# Side-chain swaps in a minibinder against Hfq

The starting design is a helical minibinder of 72 residues with no reliably predicted position on its target, the bacterial RNA-binding protein Hfq.

Hfq sequence: MSKKINIQDVFLNHLRKKRIPMTVYLVNGVKIEGVIKGFDNFVIIMKDESQKMIYKHAISTIEPSEEILELEMN

Starting binder: SEEDRRRIVELFREDIEELRAASPGSPRAAARVEALSRAVEEYAAARDASEPGGVSLRTLFSLLFMARRLLD

Folding the sequences together gives this model.
């Protein structure tokens, strides 16, 4: 049952906690910008002017607006 | 800090081992996992994220996301 630490979840949680703006590129070529508000195994919730739910399977790349030089590992 | 970089590298290496175990018989997934592995080792070898030829965390997470997509 024990769920292993997932570095991707650490990354997403860091972006959420620090409110770092990010760009999500979808596989269909759509580009979405905003701040991550939450996520689970299947979706990411982002907000710019409105909240959007994005299925992880639709995402090609996640790109923070700034370099991530350190991660909180707590 | 250098300690945080070591921890990040360790976590990536653990994820890579799991991804390798999850990708038997999938050459595309295996190739992506090995590309991620090479990038992680380049990141680990750099003393500073600003070094020429260093791999950024943005690149590592992009490669990780792509590899995981192939494994569902």
């Amino acid at each position: 049952m024990s769920k292993k630490i997932n570095i991707q979840d650490v990354f997403l949680n860091h972006l959420r906690k620090k409110r770092i703006p990010m760009t999500v590129y979808l596989v269909n070529g759509v580009k979405i910008e905003g701040v991550i508000k939450g996520f689970d195994n299947f979706v990411i919730i982002m907000k710019d002017e409105s909240q959007k739910m994005i299925y992880k399977h639709a995402i090609s790349t996640i790109e923070p607006s700034e370099e991530i030089l350190e991660l909180e590992m707590n | 800090s250098e300690e945080d970089r070591r921890r990040i590298v360790e976590l990536f290496r653990e994820d890579i081992e799991e991804l390798r175990a999850a990708s038997p018989g999938s050459p595309r997934a295996a190739a992506r996992v090995e590309a991620l592995s090479r990038a992680v080792e380049e990141y680990a070898a750099a003393r500073d994220a600003s070094e020429p030829g260093g791999v950024s965390l943005r690149t590592l997470f992009s490669l990780l996301f792509m590899a995981r997509r192939l494994l569902d």

All structures and effects here come from a prediction model, and real binding may differ. Each step is compared with the baseline, the best design so far.

## F65W

What happens when Phe65, in the binder's third helix, becomes tryptophan? The swap is predicted to be strongly beneficial and becomes the baseline. The binder now has a defined pose, with Trp65 against Hfq's Gln8, Leu12, Ile44, Lys56, Ile59, Thr61 and Ile62. It also hydrogen-bonds to the Ile59 backbone. A larger ring with an NH donor, which phenylalanine lacks, probably anchors the helix.

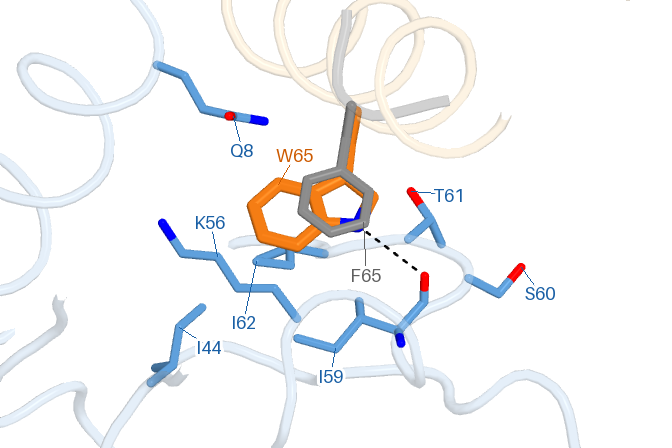
F65W, with the old side chain gray, the new one orange and Hfq residues, including Gln8, Ile59 and Ile62, blue. Only one of the repeated predictions is pictured each time, with dashes for its possible hydrogen bonds; some don't hold up in repeat predictions, and the text doesn't count them.

## D15K

Does reversing the charge of Asp15, in the binder's first helix, matter? The change is predicted to be neutral and is not kept. Asp15 only grazes Hfq's Lys4, Asn6 and Ile7, whereas lysine rests against Ile7. Elsewhere, binder Arg69 gains Hfq's Ser60 while binder Arg58 loses contacts, possibly an even trade.

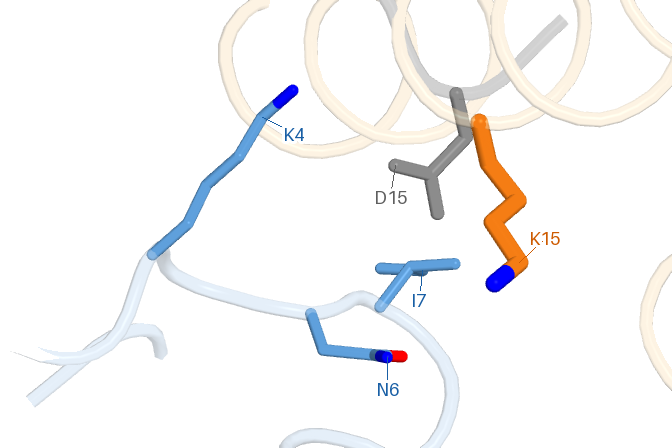
D15K with Hfq's Lys4, Asn6 and Ile7.

## L57F

How does phenylalanine fare in place of Leu57, in the binder's third helix? It is predicted to be deleterious. Leucine touches Hfq's Ile68 and Glu70, and the ring adds Leu69 and Leu71. However, neighboring Arg58 loses its salt bridge to Hfq's Glu67 and its packing against Glu66 and Ile68, suggesting that the bulk displaces this loop.

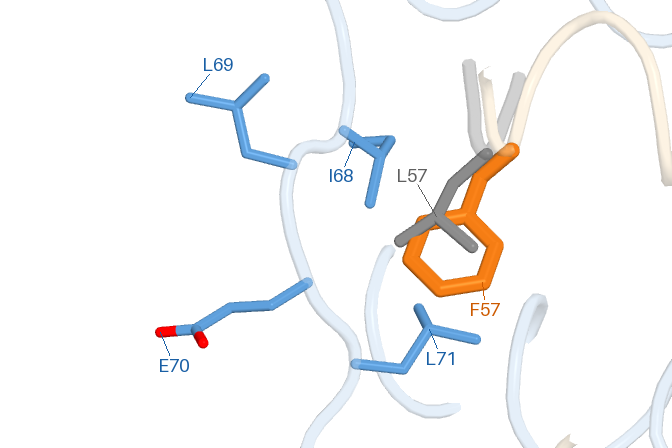
L57F with Hfq's Ile68 through Leu71.

## R68I

What if isoleucine replaces Arg68, late in the binder's third helix? A strongly deleterious effect is predicted. Arginine merely brushes Hfq's Asn6 and Gln8, yet without it the pose becomes uncertain. Such light contacts do not explain the loss, though this polar spot may suit a polar side chain.

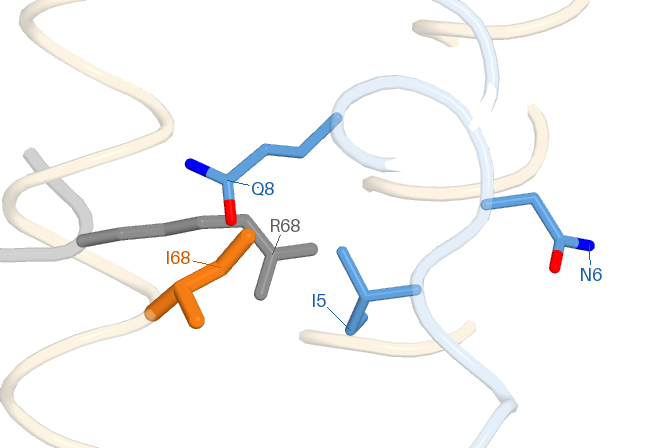
R68I with Hfq's Ile5, Asn6 and Gln8.

## L57W

What does tryptophan do at binder position 57? This swap is predicted to be deleterious. The ring keeps Hfq's Ile68 and trades Glu70 for Leu69 and Leu71, while binder Arg58 stops leaning on Glu66, Glu67 and Ile68. Both aromatics seem to gain contacts at their neighbor's expense.

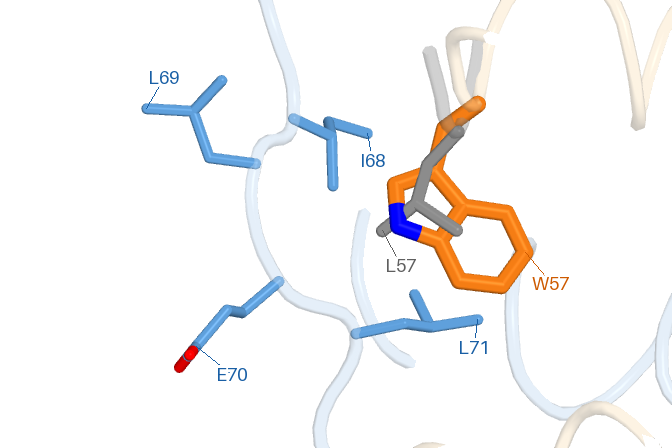
L57W with Hfq's Ile68 through Leu71.

## S62D

What follows when Ser62, midway along the binder's third helix, becomes aspartate? The predicted effect is severely deleterious. Serine hydrogen-bonds to Thr61 on an Hfq strand, and with aspartate no dependable pose remains. A carboxylate cannot donate a hydrogen bond as a hydroxyl can, and Hfq's nearby Glu63 may repel it.

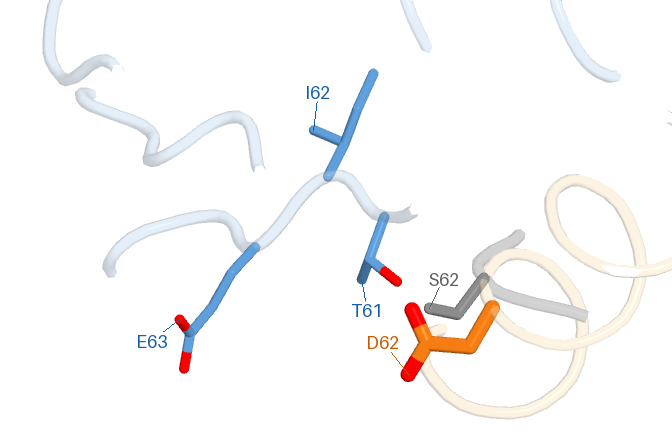
S62D with Hfq's Thr61, Ile62 and Glu63.

## F61W

How does the binder respond to tryptophan in place of Phe61? The swap is predicted to be highly deleterious. Phenylalanine nestles among Hfq's hydrophobic Ile7, Phe11 and Leu71, but the tryptophan variant cannot be placed reliably. This site may be particular about shape.

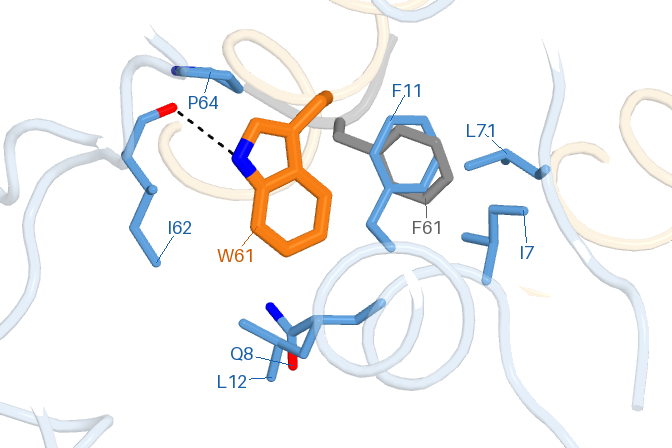
F61W with Hfq residues including Ile7, Phe11 and Leu71.

## R58I and F61L

What if binder Arg58 becomes isoleucine and Phe61 becomes leucine? Together they are predicted to be deleterious, and the pose is left in doubt. Arg58 forms salt bridges with Hfq's Glu63 and Glu67 and a hydrogen bond to the Pro64 backbone, none of which isoleucine's side chain can make. Leucine offers the Phe61 site less surface. Either swap, or both, could be responsible.

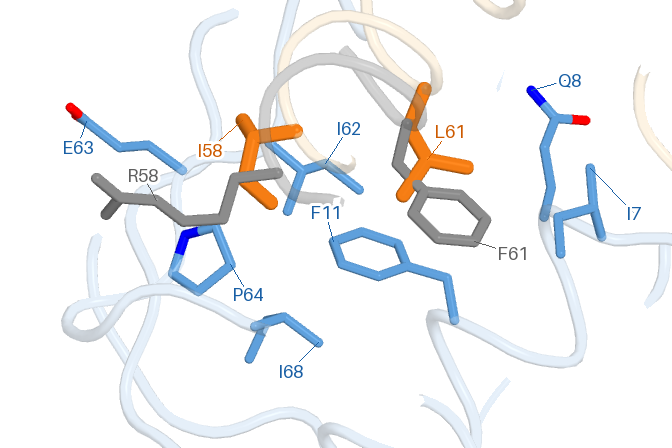
R58I and F61L with Hfq residues including Ile7, Phe11, Glu63 and Pro64.

## R68L

How does leucine compare with arginine at binder position 68? It is predicted to be deleterious, though less so than isoleucine. Leu68 meets Hfq's Ile5 and binder Asp15 gains contacts, but Arg58 loses its packing against Hfq's Pro64, Glu66 and Glu67. Both hydrophobic replacements fall short, consistent with a preference for polarity.

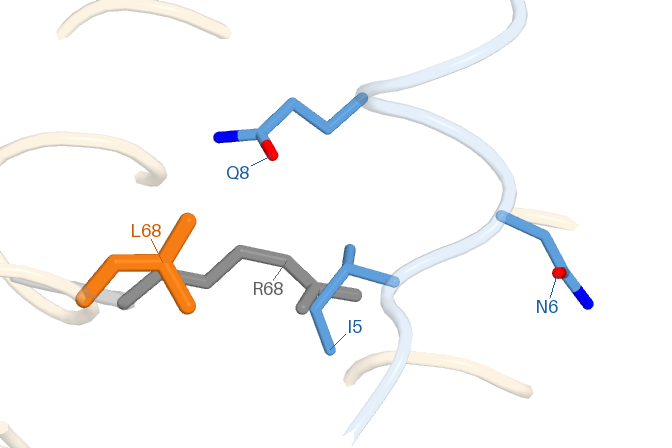
R68L with Hfq's Ile5, Asn6 and Gln8.

## R69A

What comes of trimming binder Arg69 to alanine? The swap is predicted to be beneficial and joins F65W in the baseline. Arginine lies against Hfq's Val27, whereas alanine sits against Ser60. Binder Ser62 gains a backbone hydrogen bond with Hfq's Thr61, and Trp65 exchanges Ile44 and Lys56 for Phe11. The smaller side chain may let the helix settle closer to the strand.

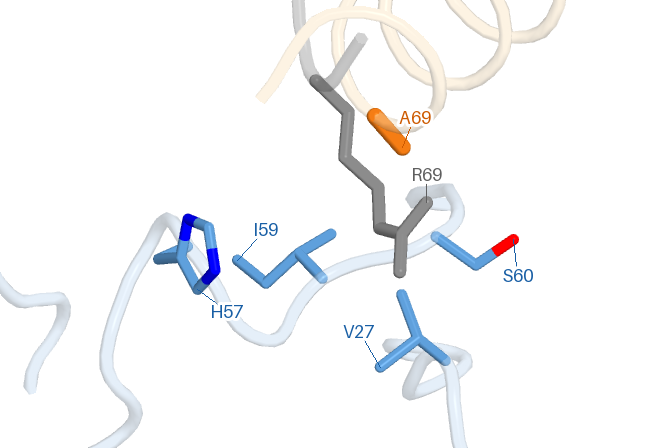
R69A with Hfq's Val27, His57, Ile59 and Ser60.

## E18V

What is the effect of valine in place of Glu18, in the binder's first helix? It is predicted to be deleterious. Glutamate forms a salt bridge with Hfq's Lys4, which the short, uncharged valine hardly reaches. Binder Arg58 also loses its bonds to Hfq's Pro64 and Glu67, so the charge pair may help position the whole binder.

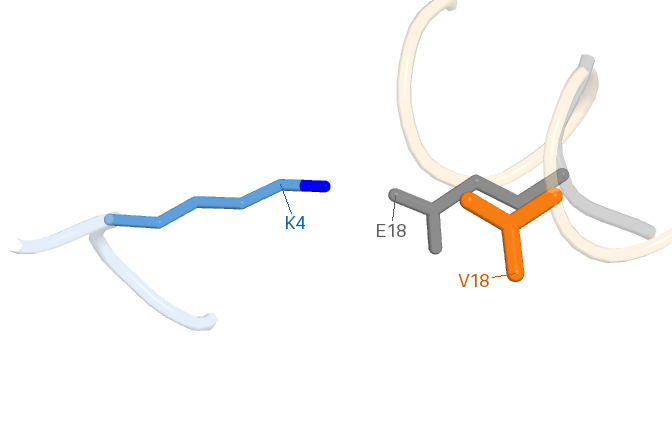
E18V with Hfq's Lys4.

## L11V and R58K

What happens when binder Leu11 becomes valine and Arg58 becomes lysine? The pair is predicted to be beneficial, and both enter the baseline. In the first helix, Val11 keeps leucine's contacts with Hfq's Ile5 and Ile7. Lys58 retains the hydrogen bonds to Pro64 and Glu67, but its salt bridge goes to Glu63 instead of Glu67. Each swap preserves the chemistry in a smaller side chain, and neither can be credited alone.

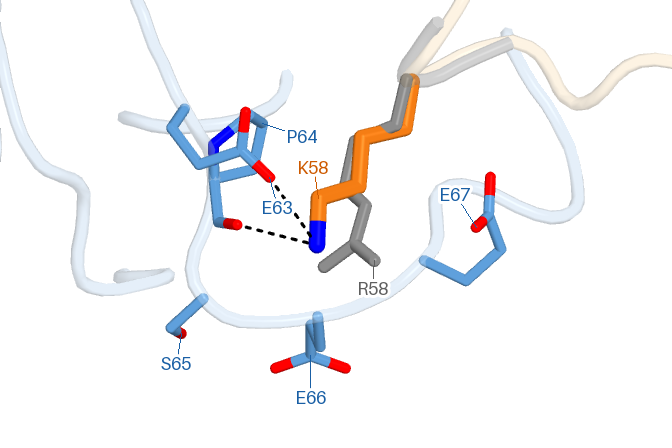
R58K with Hfq's Glu63 through Glu67.

## D15K

What does lysine at binder position 15 do on this baseline? It is again predicted to be neutral and is set aside. Faint contact with Hfq's Lys4 and Ile7 gives way to faint contact with Gln8, while binder Arg68 moves its hydrogen bond from Gln8 to the Ile59 backbone. Position 15 seems too peripheral for charge to matter much.

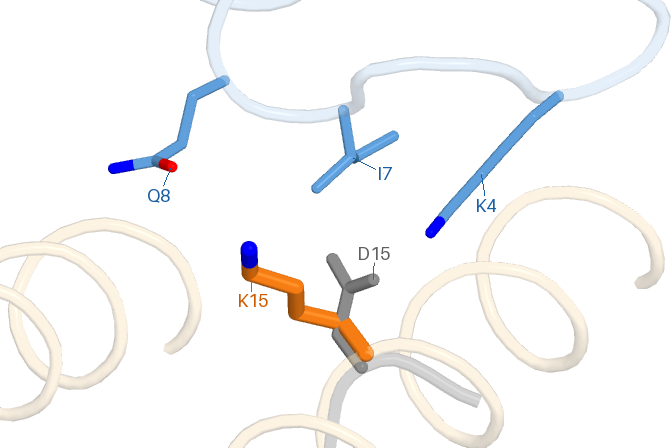
D15K with Hfq's Lys4, Ile7 and Gln8.

## L64F

What if Leu64, in the binder's third helix, becomes phenylalanine? The prediction is a strongly deleterious effect. The ring keeps leucine's contact with Hfq's Gln8 and adds Ile7, while binder Met66 leaves Hfq's Thr61. Crowding may tilt the helix, but the contacts do not account for so large a drop.

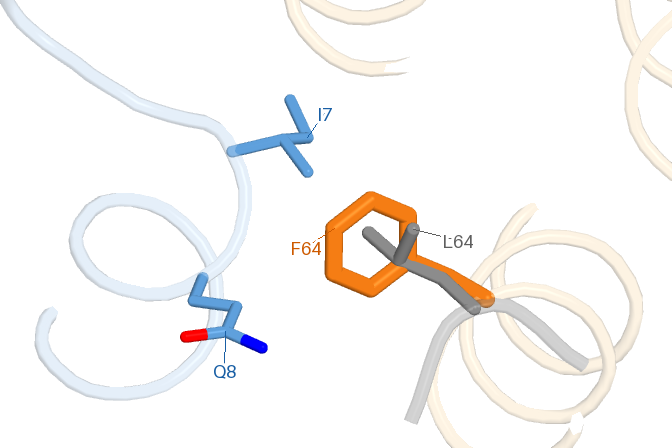
L64F with Hfq's Ile7 and Gln8.

## V9A

What results from shortening binder Val9 to alanine? This is predicted to be severely deleterious, and the pose is no longer trustworthy. Val9, in the first helix, has no lasting contact with Hfq, so the interface offers no explanation. It may support the binder's own fold.

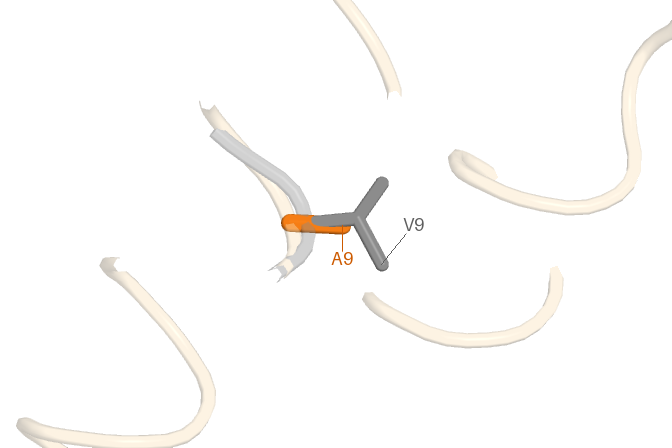
V9A, with no Hfq residue close enough to be drawn.

## L57N

How does asparagine fare at binder position 57? It is predicted to be strongly deleterious. Leucine lies against Hfq's Ile68, and the polar amide leaves the binder without a settled pose. Together with the aromatic swaps, this suggests a need for a medium-sized hydrophobic residue.

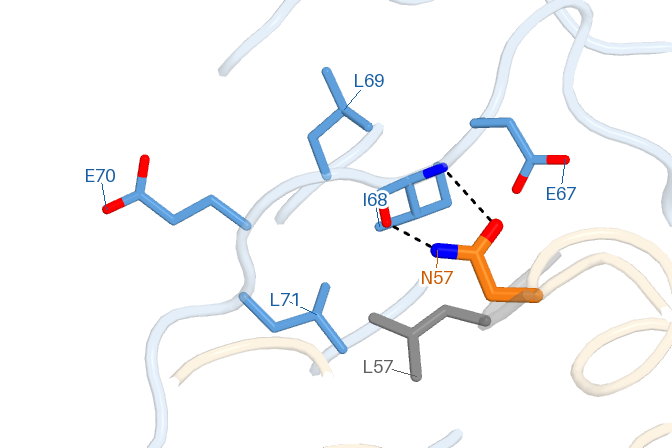
L57N with Hfq's Glu67 through Leu71.

## M66V

What changes when binder Met66 becomes valine? The swap is predicted to be neutral, so methionine stays. Both residues touch Hfq's Thr61 and form a backbone-to-backbone hydrogen bond with Ser60. That bond needs no particular side chain, which may explain the tolerance.

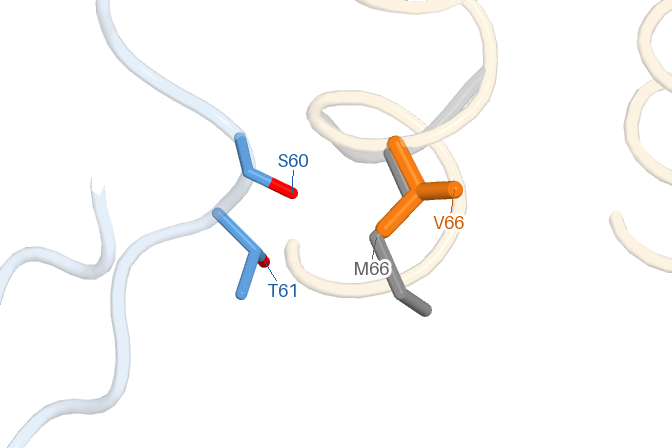
M66V with Hfq's Ser60 and Thr61.

## The resulting design

The best design carries L11V, R58K, F65W and R69A. It is predicted to be far better than the start, with a confidently modelled interface.

Final binder: SEEDRRRIVEVFREDIEELRAASPGSPRAAARVEALSRAVEEYAAARDASEPGGVSLKTLFSLLWMARALLD

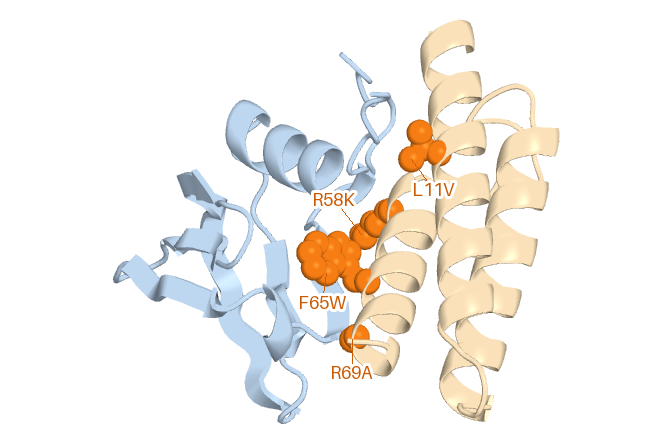
The whole final complex, with Hfq pale blue, the binder pale orange and side chains that differ from the start as orange spheres.

## What Hfq wants from a binder

The predictions favor a binder whose third helix sets two aromatics into Hfq's hydrophobic surface. Binder Trp65 lies between Hfq's helix (Gln8, Phe11, Leu12) and its Ile59 to Ile62 stretch, while Phe61 meets Ile7, Phe11 and Leu71. Leucines at binder positions 57 and 64 flank them, and small residues, Ser62 and Ala69, face Hfq's strand.

Polar contacts frame this core. The predictions favor a positive residue at binder position 58 near Hfq's Glu63 and Glu67, glutamate at 18 opposite Lys4, and arginine at 68 beside Gln8. The binder's first helix adds hydrophobic contacts through Ile8 and Val11, while positions 15 and 66 tolerate the swaps tried.

The predictions disfavor aromatics at 57 or 64, tryptophan at 61, asparagine at 57, aspartate at 62, aliphatic residues at 18 or 68, and alanine at 9. A larger side chain that touches more of Hfq is often predicted to do worse, apparently because it disturbs its neighbors.